Computational binder trials on a Sphingobacterium lipocalin-like domain

The target is a lipocalin-like domain-containing protein from Sphingobacterium.

Target sequence: MTLFAKLISVCFFTIFATSTQDNRLYKRWKVIADKRIFLNLDGTSHGGFKDRVDSIKSDTVFIELFQDGKFKSVDGNGTFTVFGDSIALKLPDGESPFRYKIKDDSLYLSIDNTRDDYIRREVLHAVKI

Starting binder, the first working design: QDPSEMEIRSAADDLDFSPSESDEEILRRFQAYKKRGIFHGMAGVDPSISDAAFLAYVRRRLA

Here is the predicted structure of the unmutated complex.
């Protein structure tokens, strides 16, 4: 009991992680594509359905992230938090827990919506301005 | 399964209609759903999906 409790406490202290700072995020990003993917619950492709990709031609679809934890976007202004590879965007009407990846001049934001027998994955592809 | 039906189904799953909702209420909520912002984590629906096709699906599902 006592040794096991000490081991659990050490694990909690070692997983104590503050919000990460990723200076690559603090840019204005233009969203150029929105991709929708349907998956089985095991993550494999959902049969009989092709991925949908919408190219976004408008220059008005943007997000700008600031070092102080605020963002501006076409959908309004809000705050964000980064934890590991996750970025949570908080708007007045809700919070969206995206995962993010930056590769070269691209930002990819993805979010999964899980239902009883499928996953809908949305992926936003943005490029720095 | 028809790819258009999967798109319609996923929108209906998000909206969770009841049998007591009128056709007008169903279509109003579908129009609001289509207008959601991109950073709310929900993409729109295939623009080829008509109001009539969506309503017909919802009525079949609730029957």
């Amino acid at each position: 009991m006592t040794l096991f409790a000490k081991l659990i406490s050490v694990c909690f202290f070692t997983i104590f992680a503050t919000s990460t700072q990723d200076n690559r995020l603090y840019k204005r990003w233009k969203v150029i594509a929105d991709k929708r993917i349907f998956l089985n619950l095991d993550g494999t492709s959902h049969g009989g359905f092709k991925d949908r990709v919408d190219s976004i031609k408008s220059d008005t679809v943007f997000i700008e992230l600031f070092q102080d934890g605020k963002f501006k976007s076409v959908d309004g202004n809000g705050t964000f938090t980064v934890f590991g590879d996750s970025i949570a965007l908080k708007l007045p009407d809700g919070e969206s827990p995206f995962r993010y990846k930056i590769k070269d001049d691209s930002l990819y934001l993805s979010i999964d919506n899980t239902r009883d027998d499928y996953i809908r994955r949305e992926v936003l592809h943005a490029v720095k301005i | 399964q028809d790819p258009s039906e999967m798109e319609i189904r996923s929108a209906a799953d998000d909206l969770d209609f009841s049998p007591s909702e009128s056709d007008e209420e169903i279509l109003r909520r579908f129009q609001a759903y289509k207008k959601r912002g991109i950073f709310h984590g929900m993409a729109g629906v295939d623009p080829s999906i008509s109001d009539a096709a969506f309503l017909a699906y919802v009525r079949r599902r609730l029957a």

Every structure here is a computed model, and every effect is a prediction from comparing the modeled interfaces, not a laboratory measurement.

Trial 1. The substitutions are Q1T, H40K and D46E. In the working design, binder H40 packs against target D75, L91 and D93, hydrogen-bonds to D93, and makes a backbone hydrogen bond to S96. Q1 and D46 only graze G48 and R52. Bottom line on Q1T, H40K and D46E: predicted binding is essentially unaffected, and the working design stays. K40 still packs against L91 and D93 and now forms a salt bridge with D93. A positive charge facing an aspartate probably makes up for the contacts H40 gives up.

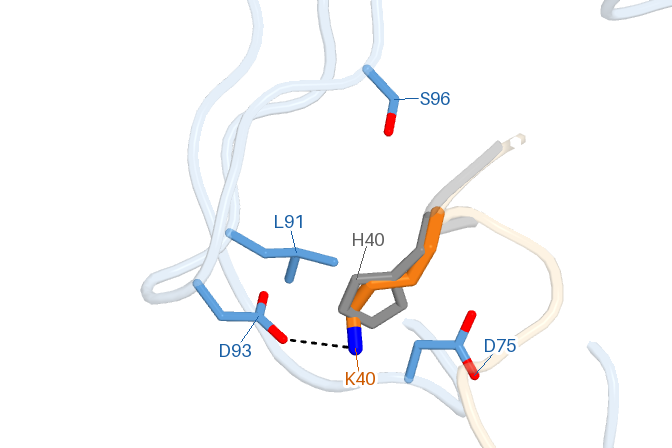
H40K, with the old side chain gray, the new one orange and target residues D75, L91, D93 and S96 blue. Each close-up shows one of several predicted models, with close polar atoms joined by dashes; the text goes by what most predictions agree on, which may be fewer bonds.

Trial 2. The substitutions are E7M, R9L, I38L and F39P. E7 forms salt bridges with target R36 and R52, and R9 with D117. I38 packs against V31, V61 and L124. F39 fills a largely greasy pocket that includes V31, F62, I63, L89, L109 and L124, and its backbone bonds to D75 and S96. After these four substitutions, the binder likely binds far more loosely, so none is kept. The model offers no trustworthy placement, so there are no new contacts to read. A plausible reason is the combined loss of two charged partners and one large aromatic ring.

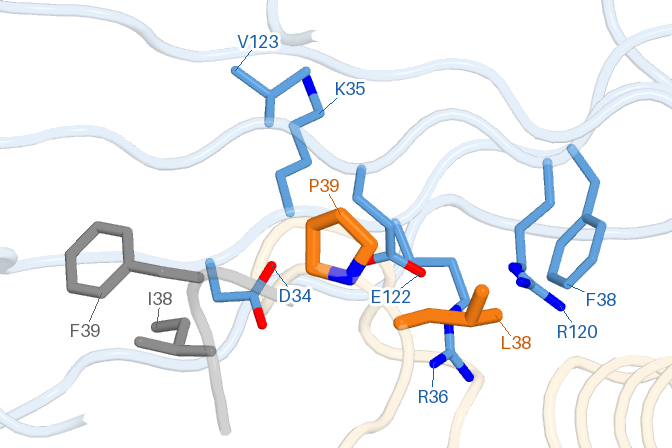
F39P and I38L, laid onto the earlier design's pose, near target residues D34, K35, R36, F38, R120, E122 and V123.

Trial 3. The substitutions are R9W, G37E and V45W. R9 pairs with target D117 and packs against Y118, while G37 lightly meets D75 and V45 lightly meets R36 and R52. The binder bearing all three is predicted to engage the target far less tightly than the working design does, and the working design stands. Again the placement is too uncertain to interpret. Tryptophan cannot replace arginine's charge opposite D117, which may contribute, but the three effects cannot be separated.

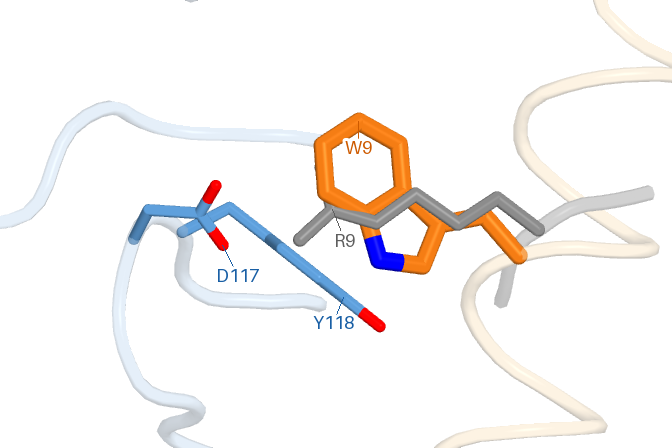
R9W near target residues D117 and Y118.

Trial 4. The substitutions are E7K, F39W and D46N. E7 pairs with target R36 and R52, F39 occupies the greasy pocket, and D46 brushes R52. When E7K, F39W and D46N are modeled together, the predicted complex is strongly destabilized, and the working design is unchanged. No dependable pose emerges. E7K sets a positive charge where two arginines wait, so repulsion is a likely factor. Whether the larger ring of W39 also hurts remains open.

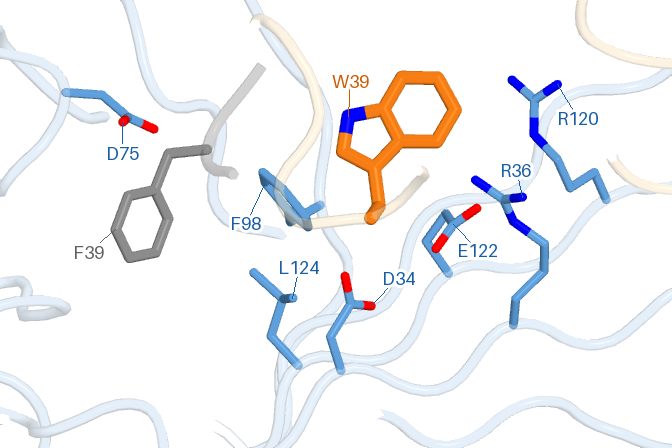
F39W, laid onto the earlier design's pose, near target residues D34, R36, D75, F98, R120, E122 and L124.

Trial 5. The substitutions are S10H and F39H. S10 packs against target F38 and Y118, and F39 sits in its pocket. For the double mutant S10H and F39H, predicted target binding is diminished, plainly though not drastically, and the working design stays. H10 reaches N113, Y118 and R120. H39 keeps its backbone bond to S96 but packs only against L91, losing the rest of the pocket. Histidine is smaller and more polar than phenylalanine, which probably suits this greasy site less well.

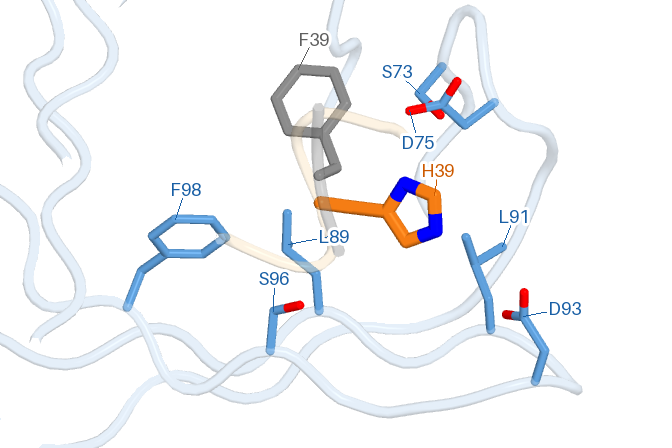
F39H near target residues S73, D75, L89, L91, D93, S96 and F98.

Trial 6. The substitutions are E7K and D14N. Both old residues are acids facing arginines: E7 pairs with target R36 and R52, D14 with R115 and R120. Bottom line on E7K and D14N: far poorer binding is predicted, and neither is carried forward. The model gives no reliable pose. The likely reason is electrostatic, since one substitution reverses a negative charge and the other removes one, both opposite positive residues.

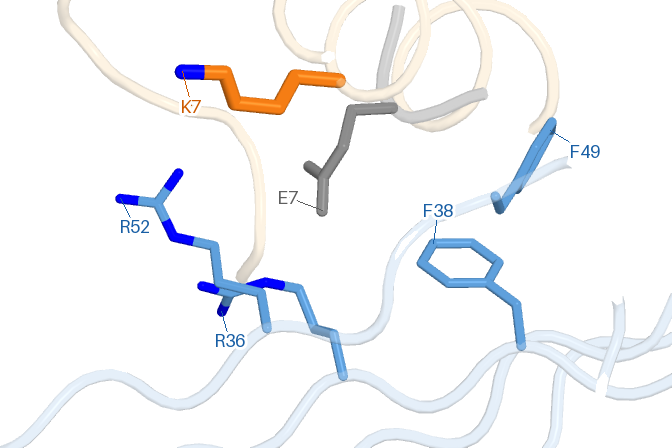
E7K near target residues R36, F38, F49 and R52.

Trial 7. The substitutions are P3E and I38P. P3 lightly meets target G48 and F49. I38 packs against V31, V61 and L124, with a backbone hydrogen bond to D75. After P3E and I38P, the binder likely binds about as before, so the working design is retained. The side chain of E3 hydrogen-bonds to the backbone of K50, and binder D46 gains a salt bridge with R52. P38 packs against V74 and L124 but loses the bond to D75. The new polar contacts may offset that loss.

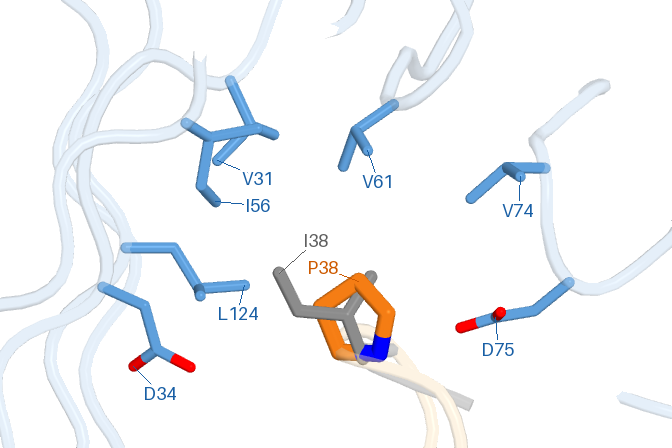
I38P near target residues V31, D34, I56, V61, V74, D75 and L124.

Trial 8. The substitutions are S10A, I38F and G41L. S10 packs against target F38 and Y118, I38 against V31, V61 and L124, and G41 makes a backbone hydrogen bond to N113. The binder bearing S10A, I38F and G41L is predicted to engage the target less tightly than the working design does, and is set aside. A10 keeps both of its neighbors, and the new phenylalanine at 38 meets I56, V61 and L124. L41 packs against I111, but its backbone now bonds to S96 instead of N113. Binder A43 also loses its backbone bond to R36. These mixed changes do not clearly explain the drop.

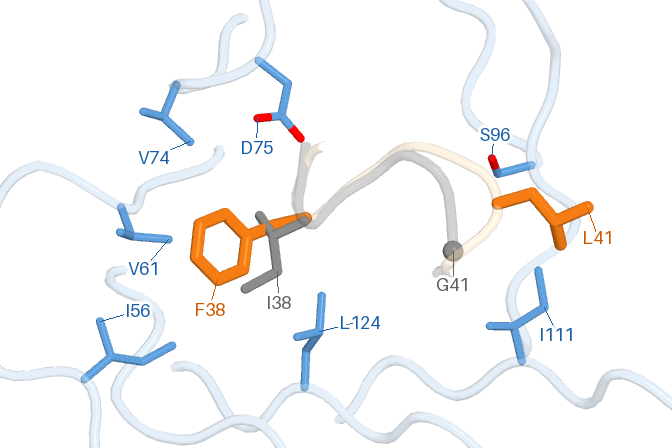
I38F and G41L near target residues I56, V61, V74, D75, S96, I111 and L124.

Trial 9. The substitutions are R9H, S10E, I38V and G41D. R9 pairs with target D117, S10 packs against F38 and Y118, I38 lines V31, V61 and L124, and the backbone of G41 bonds to N113. When the four are modeled together, the predicted complex is strongly destabilized, and the working design holds. With no credible pose, the contacts cannot say which substitution matters most. A weakened charge pairing with D117 is one possible cause.

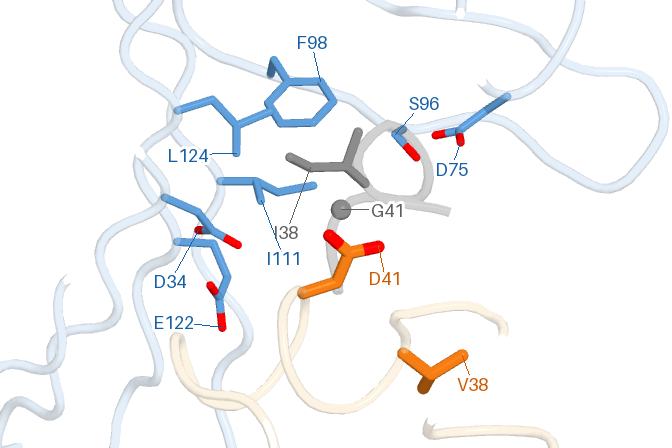
G41D and I38V, laid onto the earlier design's pose, near target residues D34, D75, S96, F98, I111, E122 and L124.

Trial 10. The substitutions are Y33F, F39Y, G44A and V45K. Y33 lightly meets target R120, F39 fills the pocket, the backbone of G44 bonds to R36, and V45 grazes R36 and R52. For this quadruple mutant, predicted target binding is greatly diminished, and the working design stays. The binder shifts on the target. Y39 retains only a backbone bond to D75, the other three positions lose their contacts, and binder H40 loses L91 and its bond to D93. Tyrosine's added hydroxyl may be unwelcome in a greasy pocket, though the other substitutions could also drive the shift.

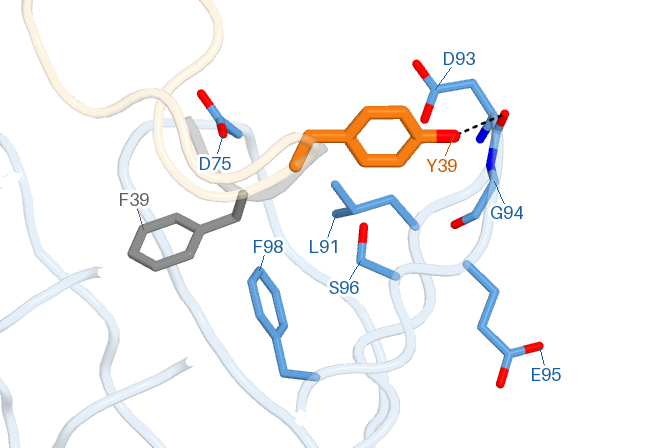
F39Y near target residues D75, L91, D93, G94, E95, S96 and F98.

Trial 11. The substitutions are M6E and D14Q. M6 packs against target F38, F49 and Y118, and D14 forms salt bridges with R115 and R120. Bottom line on M6E and D14Q: far poorer binding is predicted, and the working design is unchanged. E6 keeps only F49. Q14 stays close to N113, R115 and R120, but only lightly. Neutral glutamine cannot form D14's salt bridges, a likely part of the loss. Binder G41 and A43 also lose their backbone bonds to the target.

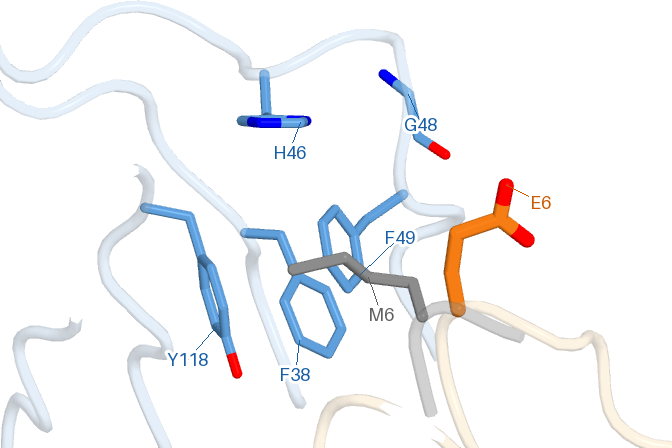
M6E near target residues F38, H46, G48, F49 and Y118.

Trial 12. The substitutions are M6D, E7A, D13R and H40F. M6 packs against target F38, F49 and Y118, and E7 pairs with R36 and R52. D13 packs against R115 and Y118 and hydrogen-bonds to Y118, while H40 hydrogen-bonds to D93. After these four, the binder likely binds far more loosely, and none is kept. The modeled placement is not dependable. Removing the acid at 7 and placing a positive charge at 13, near R115, probably both work against this arginine-rich surface.

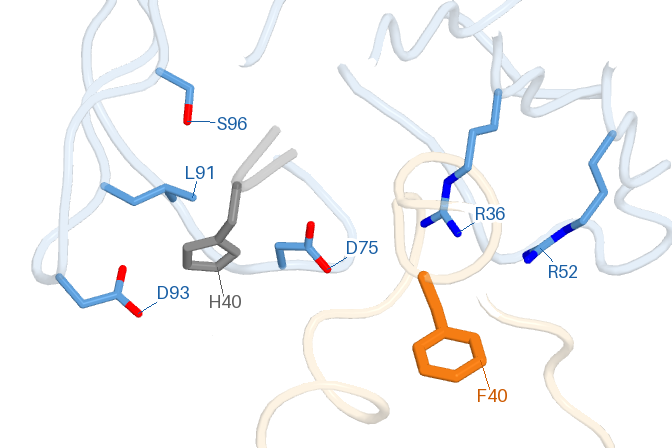
H40F, laid onto the earlier design's pose, near target residues R36, R52, D75, L91, D93 and S96.

Trial 13. The substitutions are M6Q, D16R, I38P and M42S. M6 packs against target F38, F49 and Y118. D16 touches nothing, I38 lines V31, V61 and L124, and M42 grazes N113 and R120. The binder bearing these four is predicted to engage the target more tightly than the working design does, so it becomes the new working design. The side chain of Q6 hydrogen-bonds to the backbone of K50, and R16 forms a salt bridge with D116. P38 keeps only L124, and S42 makes only light contact. The new charge pair at D116 may help, but credit cannot be divided among the four.

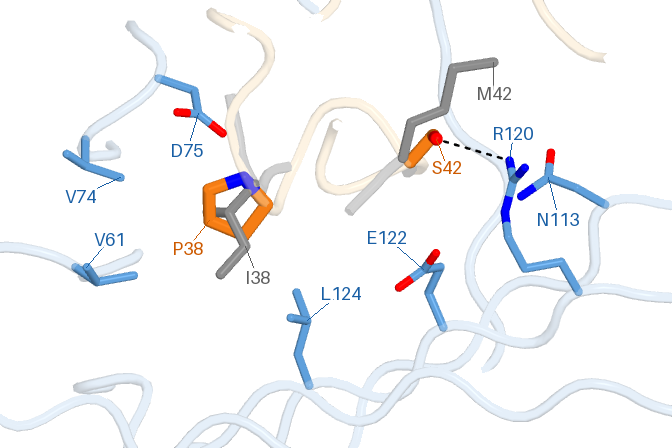
I38P and M42S near target residues V61, V74, D75, N113, R120, E122 and L124.

Trial 14. The substitutions are Q6M and R16N, made on the new working design. Q6 packs against target F49 and K50 and bonds to the backbone of K50, while R16 pairs with D116. When Q6M and R16N are modeled, the predicted complex is essentially unaffected, and Q6 and R16 remain. M6 packs against F38, H46, F49 and Y118, but N16 makes no lasting contact. The broader greasy contact at 6 may compensate for the lost polar ones.

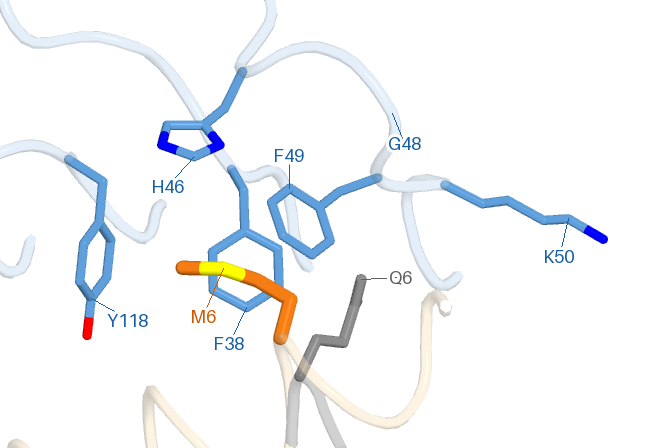
Q6M near target residues F38, H46, G48, F49, K50 and Y118.

Trial 15. The substitutions are Q1M and S10V. Q1 has no lasting target contact, and S10 now hydrogen-bonds to target R120. For the double mutant Q1M and S10V, predicted target binding is enhanced, and both are carried forward. M1 packs against F49, and V10 against F38 and R120. Greasy side chains probably suit the two target phenylalanines better than the polar ones they replace.

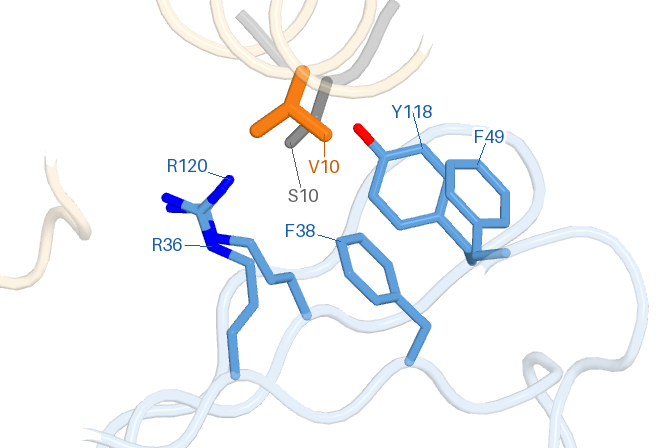
S10V near target residues R36, F38, F49, Y118 and R120.

Trial 16. The substitutions are P3E, G44P and S50T. P3 and S50 make no lasting contact, and G44 only grazes target R36 and R52. Bottom line on P3E, G44P and S50T: improved binding is predicted, and all three join the working design. P44 packs against R36, E3 comes lightly near K50 and R52, and T50 still touches nothing. Proline offers R36 more surface than glycine, a plausible contribution, though the three are not tested apart.

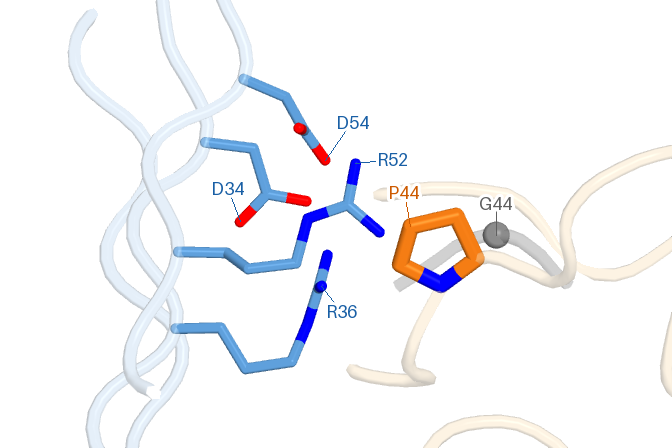
G44P near target residues D34, R36, R52 and D54.

Trial 17. The substitutions are M1L and V10A. M1 packs against target F49, and V10 against F38 and R120. After M1L and V10A, the binder likely binds far more loosely, and the working design keeps M1 and V10. L1 loses its contact, and A10 only skims Y118 and R120. Alanine's smaller side chain probably covers less of the surface, but the contacts alone do not account for so large a drop.

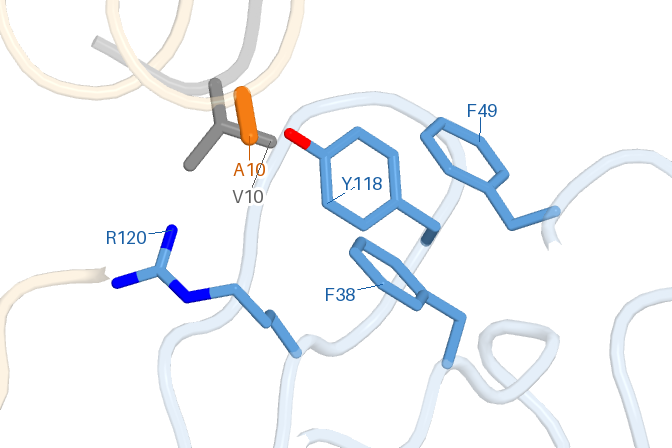
V10A near target residues F38, F49, Y118 and R120.

The best design overall is therefore the one from trial 16, predicted to bind far better than the starting binder.

Final binder: MDESEQEIRVAADDLRFSPSESDEEILRRFQAYKKRGPFHGSAPVDPSITDAAFLAYVRRRLA

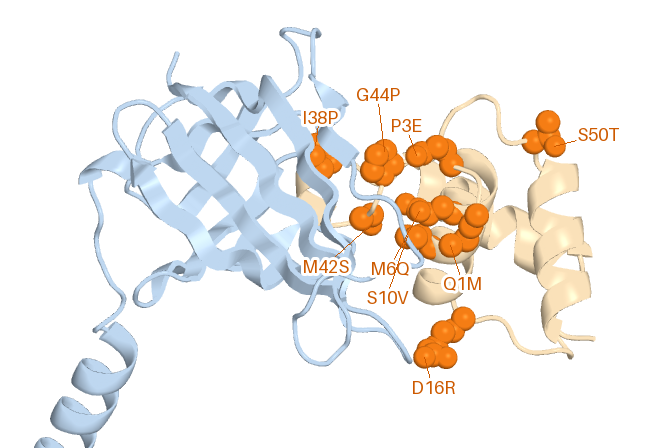
The whole final complex, with the target pale blue, the binder pale orange and the side chains that differ from the start shown as orange spheres.

What does this target want from a binder? The predictions favor phenylalanine at binder position 39, buried among V31, F62, I63, L89, L109 and L124. Proline, tryptophan, histidine and tyrosine all appear in weaker designs, though never alone. They also favor acids at 7 and 14, facing target R36, R52, R115 and R120. Every design that neutralizes or reverses either charge fares far worse, always alongside other changes. Arginine at 9, opposite D117, follows the same pattern.

Around target F38 and F49, the predictions favor methionine at 1 and valine at 10, with the pair supported only jointly. Position 6 accepts methionine or glutamine, while acids there accompany large losses. Position 38 tolerates proline. Position 40 seems to accept histidine or lysine near D93. Proline at 44 and arginine at 16 are promising, but neither is isolated.

The things to avoid are positive charge facing the arginines, loss of the acids that pair with them, and anything but phenylalanine in the central pocket. Glycine at 41 is also best left alone, since both designs that replace it are predicted to be weaker, with the cause unresolved.